Nanobody variants against the peptide chaperone PqqD

The starting design was a 121-residue nanobody with no reliably predicted placement on its target, the bacterial pyrroloquinoline quinone biosynthesis peptide chaperone PqqD. All structures and outcomes here were computed, not measured.

Target sequence: MSVDLNSRPRFAAGCRMAENNNQHVLLMPERALRLNGPSLEIVSRCDGKHTVAQIVGELQLLYSKAEPRKVEQDILGYLALLQKERALDFEP

Starting binder: EVQLVESGGGVVQPGGSLRLSCAASGFTFDSLGDSWVRQAPGKGPEWVSWIIGKNALIFYADSVKGRFTISRDNSKNTLYLQMNSLRPEDTALYYCARDKGGTIEDPSPYSSQGTLVTVSS

Folding the sequences together gives this model.
């Protein structure tokens, strides 16, 4: 199930961004996920204030040579997977 | 146990092409992120390409943009790197890495052992 474009992702309890030795990570209670390129751009915008639609639009501008619908699909898939991994909550 | 097995390395002349493959077993690739990393002799690792999803959210190091193409075939559970217009400075050990799970000190615990690419005349 895809995420709602009007929802606002934020880090779930116990999760935060960190940097170690110039490597960006999303820290979770039991593990860390490396963030680089597109994943860094997506996760840095999961602040409870950006809607999913706003995140999609901003990344479409960053990746303007890519097909916009495919950029949207990949962002929605990534956000849904982070939700499944319990890294994000989505506010209405 | 989780394994990543790469293939496709070898010796090629400048201007040539190679296609690297990285097949996963013990898990399925998903959308969290997968990368190709290279390490030239005497240098630290360089992340040359990174992909989330199949085709749109892709990162390339400036040194390989326009020459290398990353892709992923989820039905074959395989990550690819097409390398074109190869140069001697592309000579390195190339390995794939998976960005799911790990510690703060090693956020990418799943990586292959690597395949050597040598570009020389």
């Amino acid at each position: 199930m895809s995420v709602d474009l009007n929802s606002r992702p934020r880090f779930a309890a116990g999760c935060r961004m960190a940097e170690n030795n110039n490597q960006h990570v999303l820290l979770m209670p039991e593990r860390a996920l490396r963030l680089n390129g597109p994943s860094l751009e997506i996760v840095s915008r999961c602040d409870g204030k950006h809607t999913v639609a706003q995140i999609v639009g901003e990344l479409q501008l960053l990746y303007s040579k890519a097909e916009p619908r495919k950029v949207e699909q990949d962002i929605l898939g990534y956000l849904a997977l982070l939700q499944k991994e319990r890294a994000l909550d989505f506010e209405p | 146990e989780v394994q990543l097995v790469e293939s496709g390395g070898g010796v090629v002349q400048p201007g040539g092409s190679l296609r690297l493959s990285c097949a996963a077993s013990g898990f399925t690739f998903d959308s969290l992120g997968d990368s190709w990393v290279r390490q030239a002799p005497g240098k630290g690792p360089e992340w040359v390409s990174w992909i989330i999803g199949k085709n749109a959210l892709i990162f390339y190091a400036d040194s390989v943009k326009g020459r290398f193409t990353i892709s992923r075939d989820n039905s074959k559970n395989t990550l690819y790197l097409q390398m074109n217009s190869l140069r001697p400075e592309d000579t390195a050990l190339y390995y794939c890495a998976r960005d799911k799970g790990g510690t703060i000190e090693d956020p990418s615990p799943y990586s292959s052992q690597g395949t050597l690419v040598t570009v020389s005349s």

Residues are numbered sequentially along each chain, not by an antibody scheme. All swaps were in the binder.

(1) The first candidate carried Ile104→Ser, at a position with no assignable contacts. Its predicted binding trailed that of the starting design, which was retained. The serine variant also lacked a settled placement, so contacts could not explain the decline.

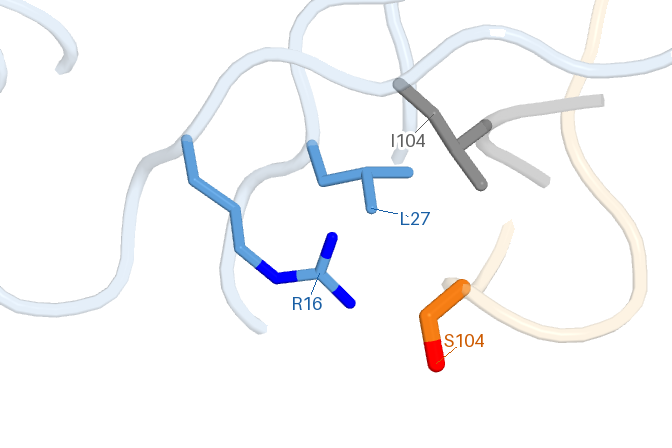
Ile104→Ser near target Arg16 and Leu27, with the old binder overlaid on the new pose (old side chain gray, new orange, target residues blue). These views use one predicted model apiece and draw its polar contacts as dashes; some don't hold up in repeat predictions, and the text doesn't count them.

(2) Lys54→Ala and Ile58→Leu changed two more residues whose contacts were unknown. Once they were adopted, the binder was predicted to bind more tightly, making this the best design so far. A defined pose emerged: the Ala54 backbone hydrogen-bonded to target Asp74, and Leu58 grazed target Pro38 and Tyr63. Removing lysine may have eased repulsion from target Lys70, but neither swap was tested alone.

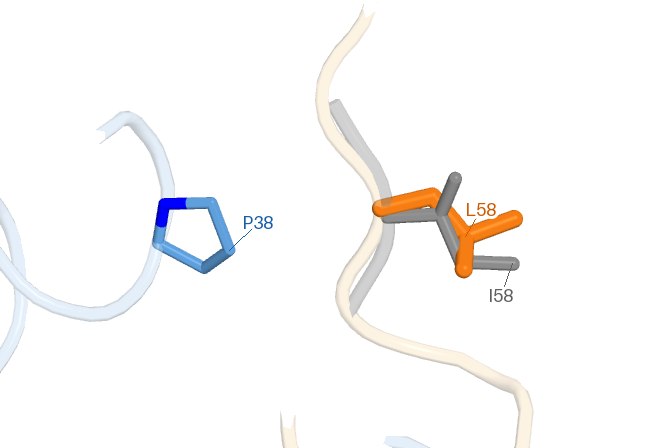
Ile58→Leu beside target Pro38.

(3) Gly53→Asp replaced a residue that brushed target Asp74. With aspartate present, the binder's hold was expected to loosen greatly, and glycine stayed. The binder lost its defined placement, plausibly because the new carboxylate repelled that of Asp74.

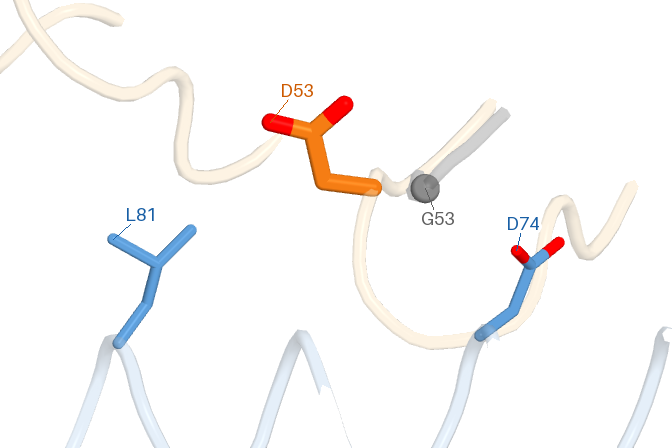
Gly53→Asp overlaid on the earlier pose, with target Asp74 and Leu81.

(4) This candidate combined Ser31→Val, Ala56→Leu, Gly102→Tyr and Ile104→Val. Ser31 had grazed target Leu81, while Ala56 lay against target Lys70 and Val71 and bonded through its backbone to Asp74. Gly102 shared a backbone hydrogen bond with target Ala32, and Ile104 rested on target Asn20 and Leu27. When the swaps were modeled, the complex was strongly destabilized, and none was kept. No dependable pose remained; larger side chains at 56 and 102 may have obstructed the close backbone approaches.

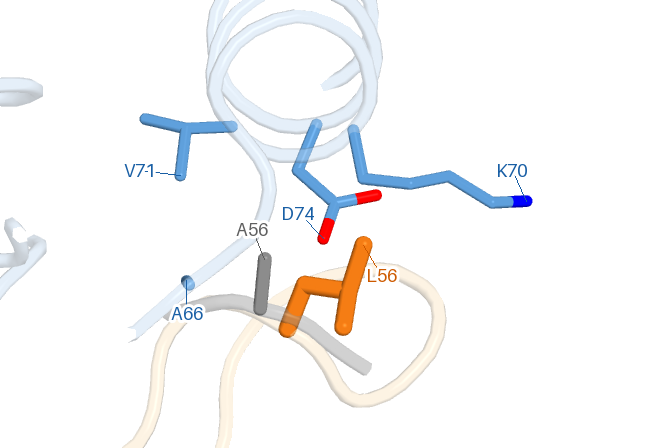
Ala56→Leu among target Ala66, Lys70, Val71 and Asp74.

(5) Gly53→His put a ring where glycine had lightly met target Asp74. For predicted binding, the swap was roughly neutral and was not carried forward. Histidine only skimmed target Asp74, Gly77, Tyr78 and Leu81, and binder Ile52 lost its packing against target Pro38. The site apparently had room for a side chain but gained little from this one.

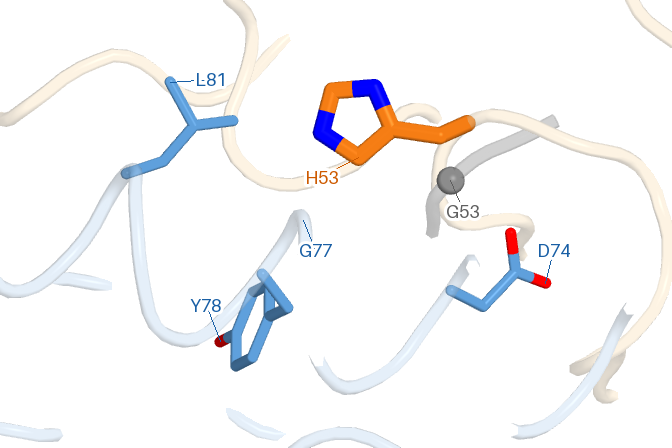
Gly53→His with target Asp74, Gly77, Tyr78 and Leu81.

(6) Ile52→Met altered a residue packed against target Pro38, Ser39 and Tyr78. The candidate was expected to bind far more avidly than the best design so far, and replaced it. Met52 contacted target Ile42, Asp74 and Tyr78, and the binder's Gly53 backbone gained a hydrogen bond to Asp74. The longer, unbranched side chain probably fitted better between the target's helices, outweighing lost contacts of binder Trp50, Phe59 and Ser108 with target Asn36, Gly37 and Arg34, respectively.

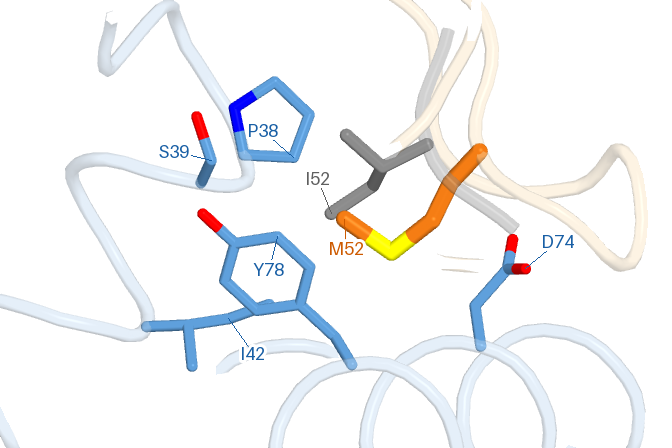
Ile52→Met with target Pro38, Ser39, Ile42, Asp74 and Tyr78.

(7) Asn55→Ile, Ala56→Gly, Leu57→Tyr and Phe59→Tyr came together. Asn55 had grazed target Asp74, to which the Ala56 and Leu57 backbones were hydrogen-bonded. Ala56 also touched target Lys70 and Val71, Leu57 nestled among target Pro38, Tyr63 and Val71, and Phe59 met target Asn36. Predicted binding fell far behind that of the best design so far, and the swaps were dropped. The binder could no longer be placed reliably, perhaps because tyrosine overfilled the leucine site while glycine removed a packing methyl group.

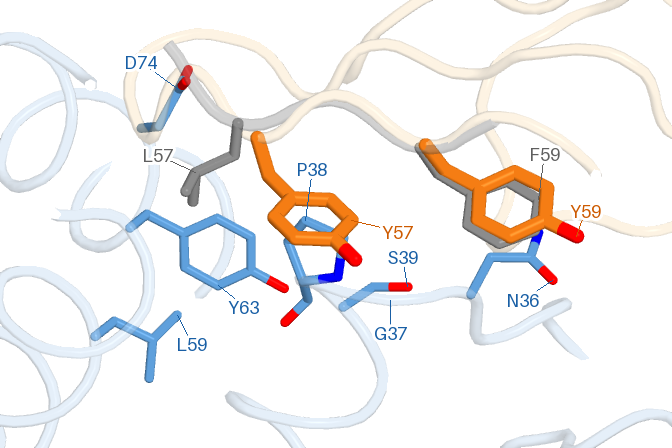
Leu57→Tyr and Phe59→Tyr overlaid on the earlier pose, with target residues including Asn36, Pro38, Tyr63 and Asp74.

(8) Asn55→Pro changed only the residue that skirted target Asp74. Once proline was introduced, the binder was predicted to bind much more loosely, so asparagine remained. No clear pose survived. Proline restricts the backbone and lacks an amide hydrogen, so it may have distorted the turn around Asp74.

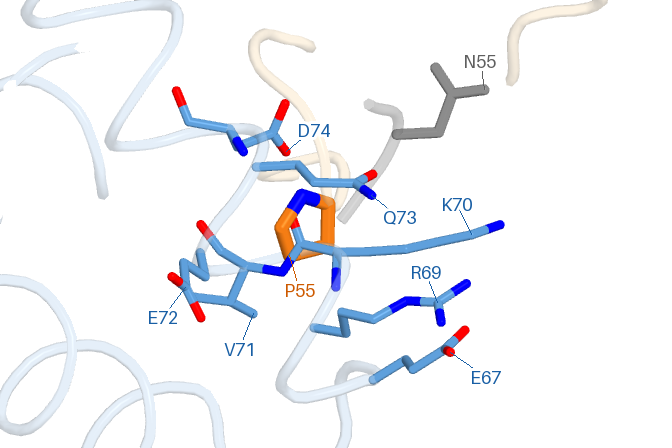
Asn55→Pro overlaid on the earlier pose, with target residues including Lys70, Val71 and Asp74.

(9) Asn55→Asp and Leu57→Phe altered the light contact with target Asp74 and the packing against target Pro38, Tyr63 and Val71. With both present, the computed hold loosened sharply, and the pair was discarded. The placement became uncertain. Charge repulsion from Asp74, crowding by the rigid ring, or both could have been responsible.

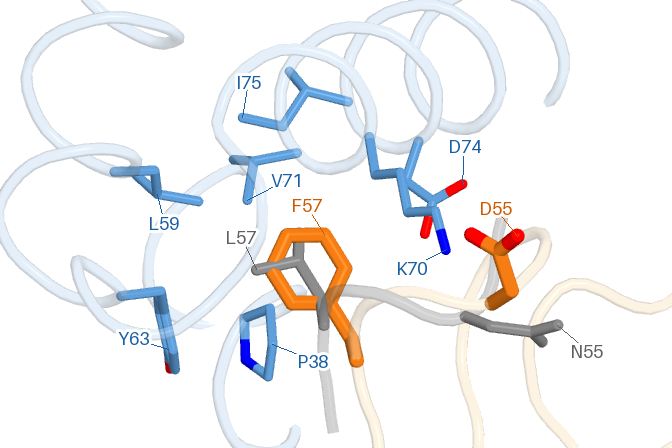
Leu57→Phe and Asn55→Asp with target residues including Pro38, Tyr63, Val71 and Asp74.

(10) Gly53→Pro replaced a residue whose backbone now hydrogen-bonded to target Asp74. When it was modeled, the complex was stabilized, giving a new best design so far. Proline merely brushed Asp74, but the pose shifted. Binder Trp50 gained a hydrogen bond to target Asn36, and binder Gly102 switched its backbone pairing from target Ala32 to Arg34. Binder Met52 and Pro107 lost their packing against target Ile42 and Val25, respectively. A stiffer loop may have favored this arrangement.

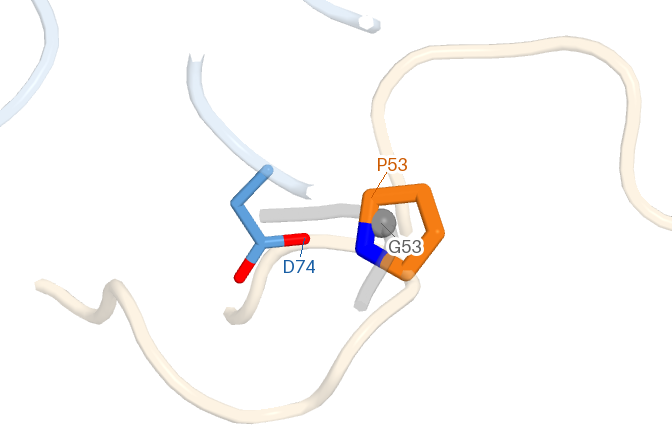
Gly53→Pro beside target Asp74.

(11) Ser35→Tyr accompanied Met52→Lys. Ser35 had no persistent target contact, whereas Met52 lay against target Asp74 and Tyr78. For predicted binding, the pair was highly detrimental and was rejected. Although lysine might have paired with Asp74, no stable placement was found. Burying a charge at a packing site was a possible cause, as was tyrosine disturbing the nanobody itself.

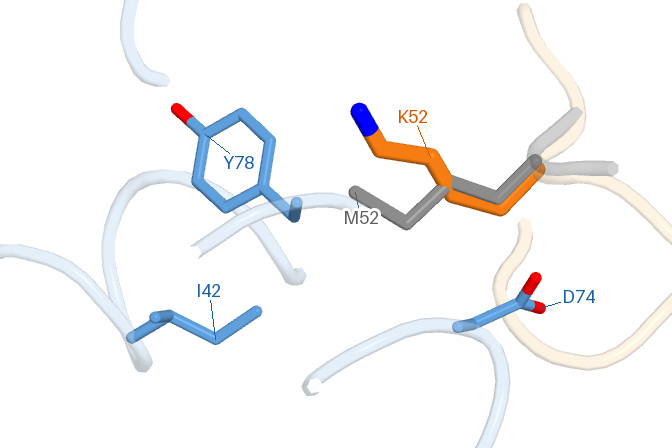
Met52→Lys overlaid on the earlier pose, with target Ile42, Asp74 and Tyr78.

(12) This candidate carried Asp34→Met, Asn55→Gly, Phe59→Asn and Lys100→Ala. Binder Asp34 had no lasting target contact, Asn55 grazed target Asp74, Phe59 leaned on target Asn36, and Lys100 brushed target Leu81. It was expected to bind much more avidly than the best design so far, and all four swaps were kept. The Gly55 backbone hydrogen-bonded to target Asp74, and Asn59 to target Asn36. Met34 and Ala100 added no contacts, while binder Leu32 and Trp47 lost packing against target Leu81 and Arg34. Glycine's flexibility and asparagine's polar amide plausibly helped, although no swap was isolated.

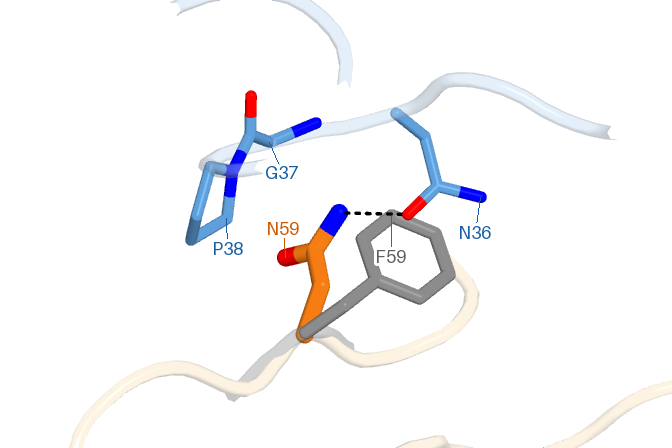
Phe59→Asn with target Asn36, Gly37 and Pro38.

(13) Pro53→Asn and Gly55→Arg changed two neighbors of target Asp74, the first touching it lightly and the second hydrogen-bonded to it. Predicted binding trailed far behind that of the best design so far, which stood. The Asn53 backbone bonded to Asp74, but position 55 lost its bond, and binder Asn59 packed against target Asn36 in place of binder Trp50. Arg55 sat close to target Lys70, suggesting repulsion between positive charges.

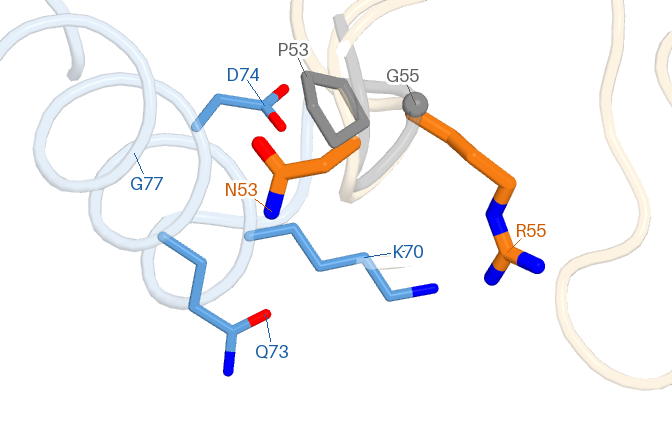
Gly55→Arg and Pro53→Asn with target Lys70, Gln73, Asp74 and Gly77.

(14) Ala56→Leu and Gly101→Leu enlarged two small residues. Ala56 had contacted target Lys70, Val71 and Asp74, while Gly101 skimmed target Leu33, Arg34, Tyr78 and Leu81. Once both were in place, modeled binding was far looser, and neither was retained. Leu56 kept its backbone bond to Asp74 but left Lys70, and Leu101 packed against target Leu33, Leu81 and Glu85. The pose shifted, giving binder Trp50, Met52 and Leu57 new packing partners but separating Trp50 from target Asn36 and Pro38. The added bulk seemingly displaced a better fit.

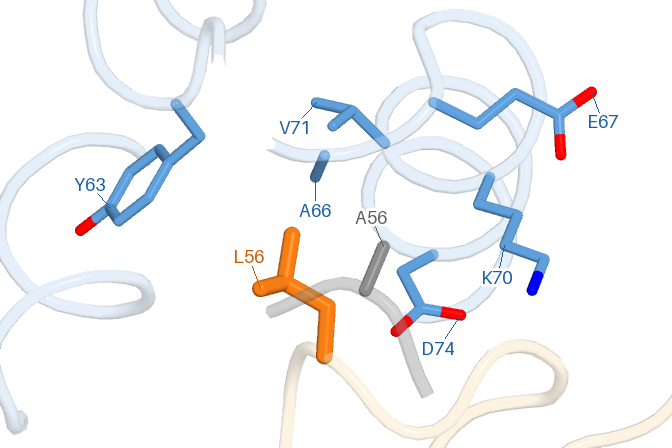
Ala56→Leu with target residues including Tyr63, Lys70, Val71 and Asp74.

(15) Pro53→Phe, Ala54→Ser, Leu58→Lys and Thr103→Gly were combined. Ala54 had packed against target Lys70 and bonded to Asp74. The others made glancing contacts: Pro53 with target Asp74, Leu58 with target Pro38, and Thr103 with target residues 31–33. With these swaps present, the hold was predicted to loosen, and they were set aside. Phe53 packed against target Asp74, Gly77 and Tyr78, and Ser54 added hydrogen bonds to Lys70 and Asp74. Losses probably outweighed these gains: binder Gly55 released Asp74, and target Arg34 lost both its salt bridge to binder Asp99 and its backbone bond to binder Gly102.

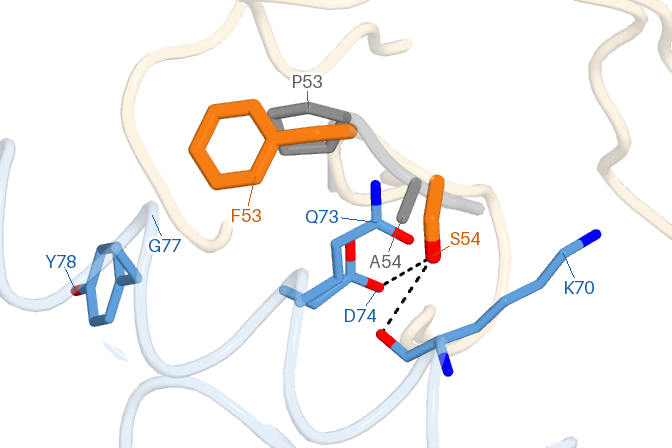
Ala54→Ser and Pro53→Phe with target Lys70, Gln73, Asp74, Gly77 and Tyr78.

(16) Met52→Tyr was paired with Gly55→Asn. Met52 had rested on target Asp74 and Tyr78, and the Gly55 backbone had bonded to Asp74. When the pair was modeled, the complex was greatly destabilized, and both were discarded. Tyr52 kept the same partners, but Asn55 only grazed Asp74, and binder Asp99 lost its salt bridge to target Arg34. These two polar losses likely contributed.

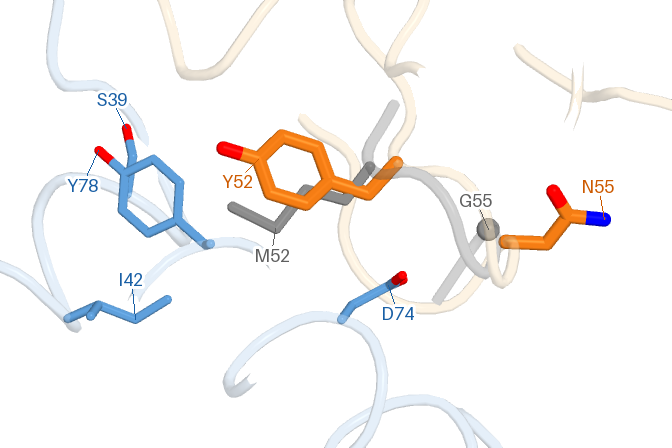
Met52→Tyr and Gly55→Asn with target Ser39, Ile42, Asp74 and Tyr78.

Candidate 12 was the best overall, with a confidently modeled interface and far better predicted binding than the start. It carried Asp34→Met, Ile52→Met, Gly53→Pro, Lys54→Ala, Asn55→Gly, Ile58→Leu, Phe59→Asn and Lys100→Ala.

Final binder: EVQLVESGGGVVQPGGSLRLSCAASGFTFDSLGMSWVRQAPGKGPEWVSWIMPAGALLNYADSVKGRFTISRDNSKNTLYLQMNSLRPEDTALYYCARDAGGTIEDPSPYSSQGTLVTVSS

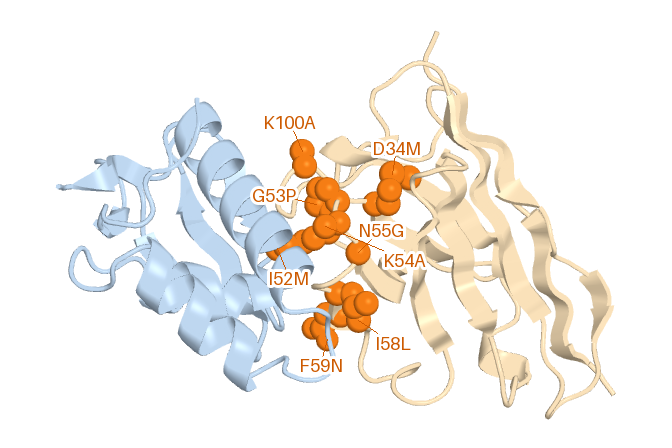
The final complex, with the target pale blue, the binder pale orange and side chains that differ from the start as orange spheres.

The predictions favored a binder that gripped target Asp74 through backbone hydrogen bonds from positions 54–57. That loop fared best with small residues at 54–56, proline at 53, and leucine at 57 against target Pro38, Tyr63 and Val71. Flexible, nonpolar methionine suited position 52 beside target Tyr78. At a second patch, binder Trp50 and Asn59 supplied hydrogen bonds to target Asn36, while binder Asp99 and the Gly102 backbone held target Arg34.

The predictions disfavored aspartate at binder position 53 and proline at 55. Less certainly, because the swaps came in groups, they disfavored charge at 52 or 55, bulk at 56, and aromatic rings at 52 or 57. Extra packing did not compensate when the polar links to target Arg34 or Asn36 were lost.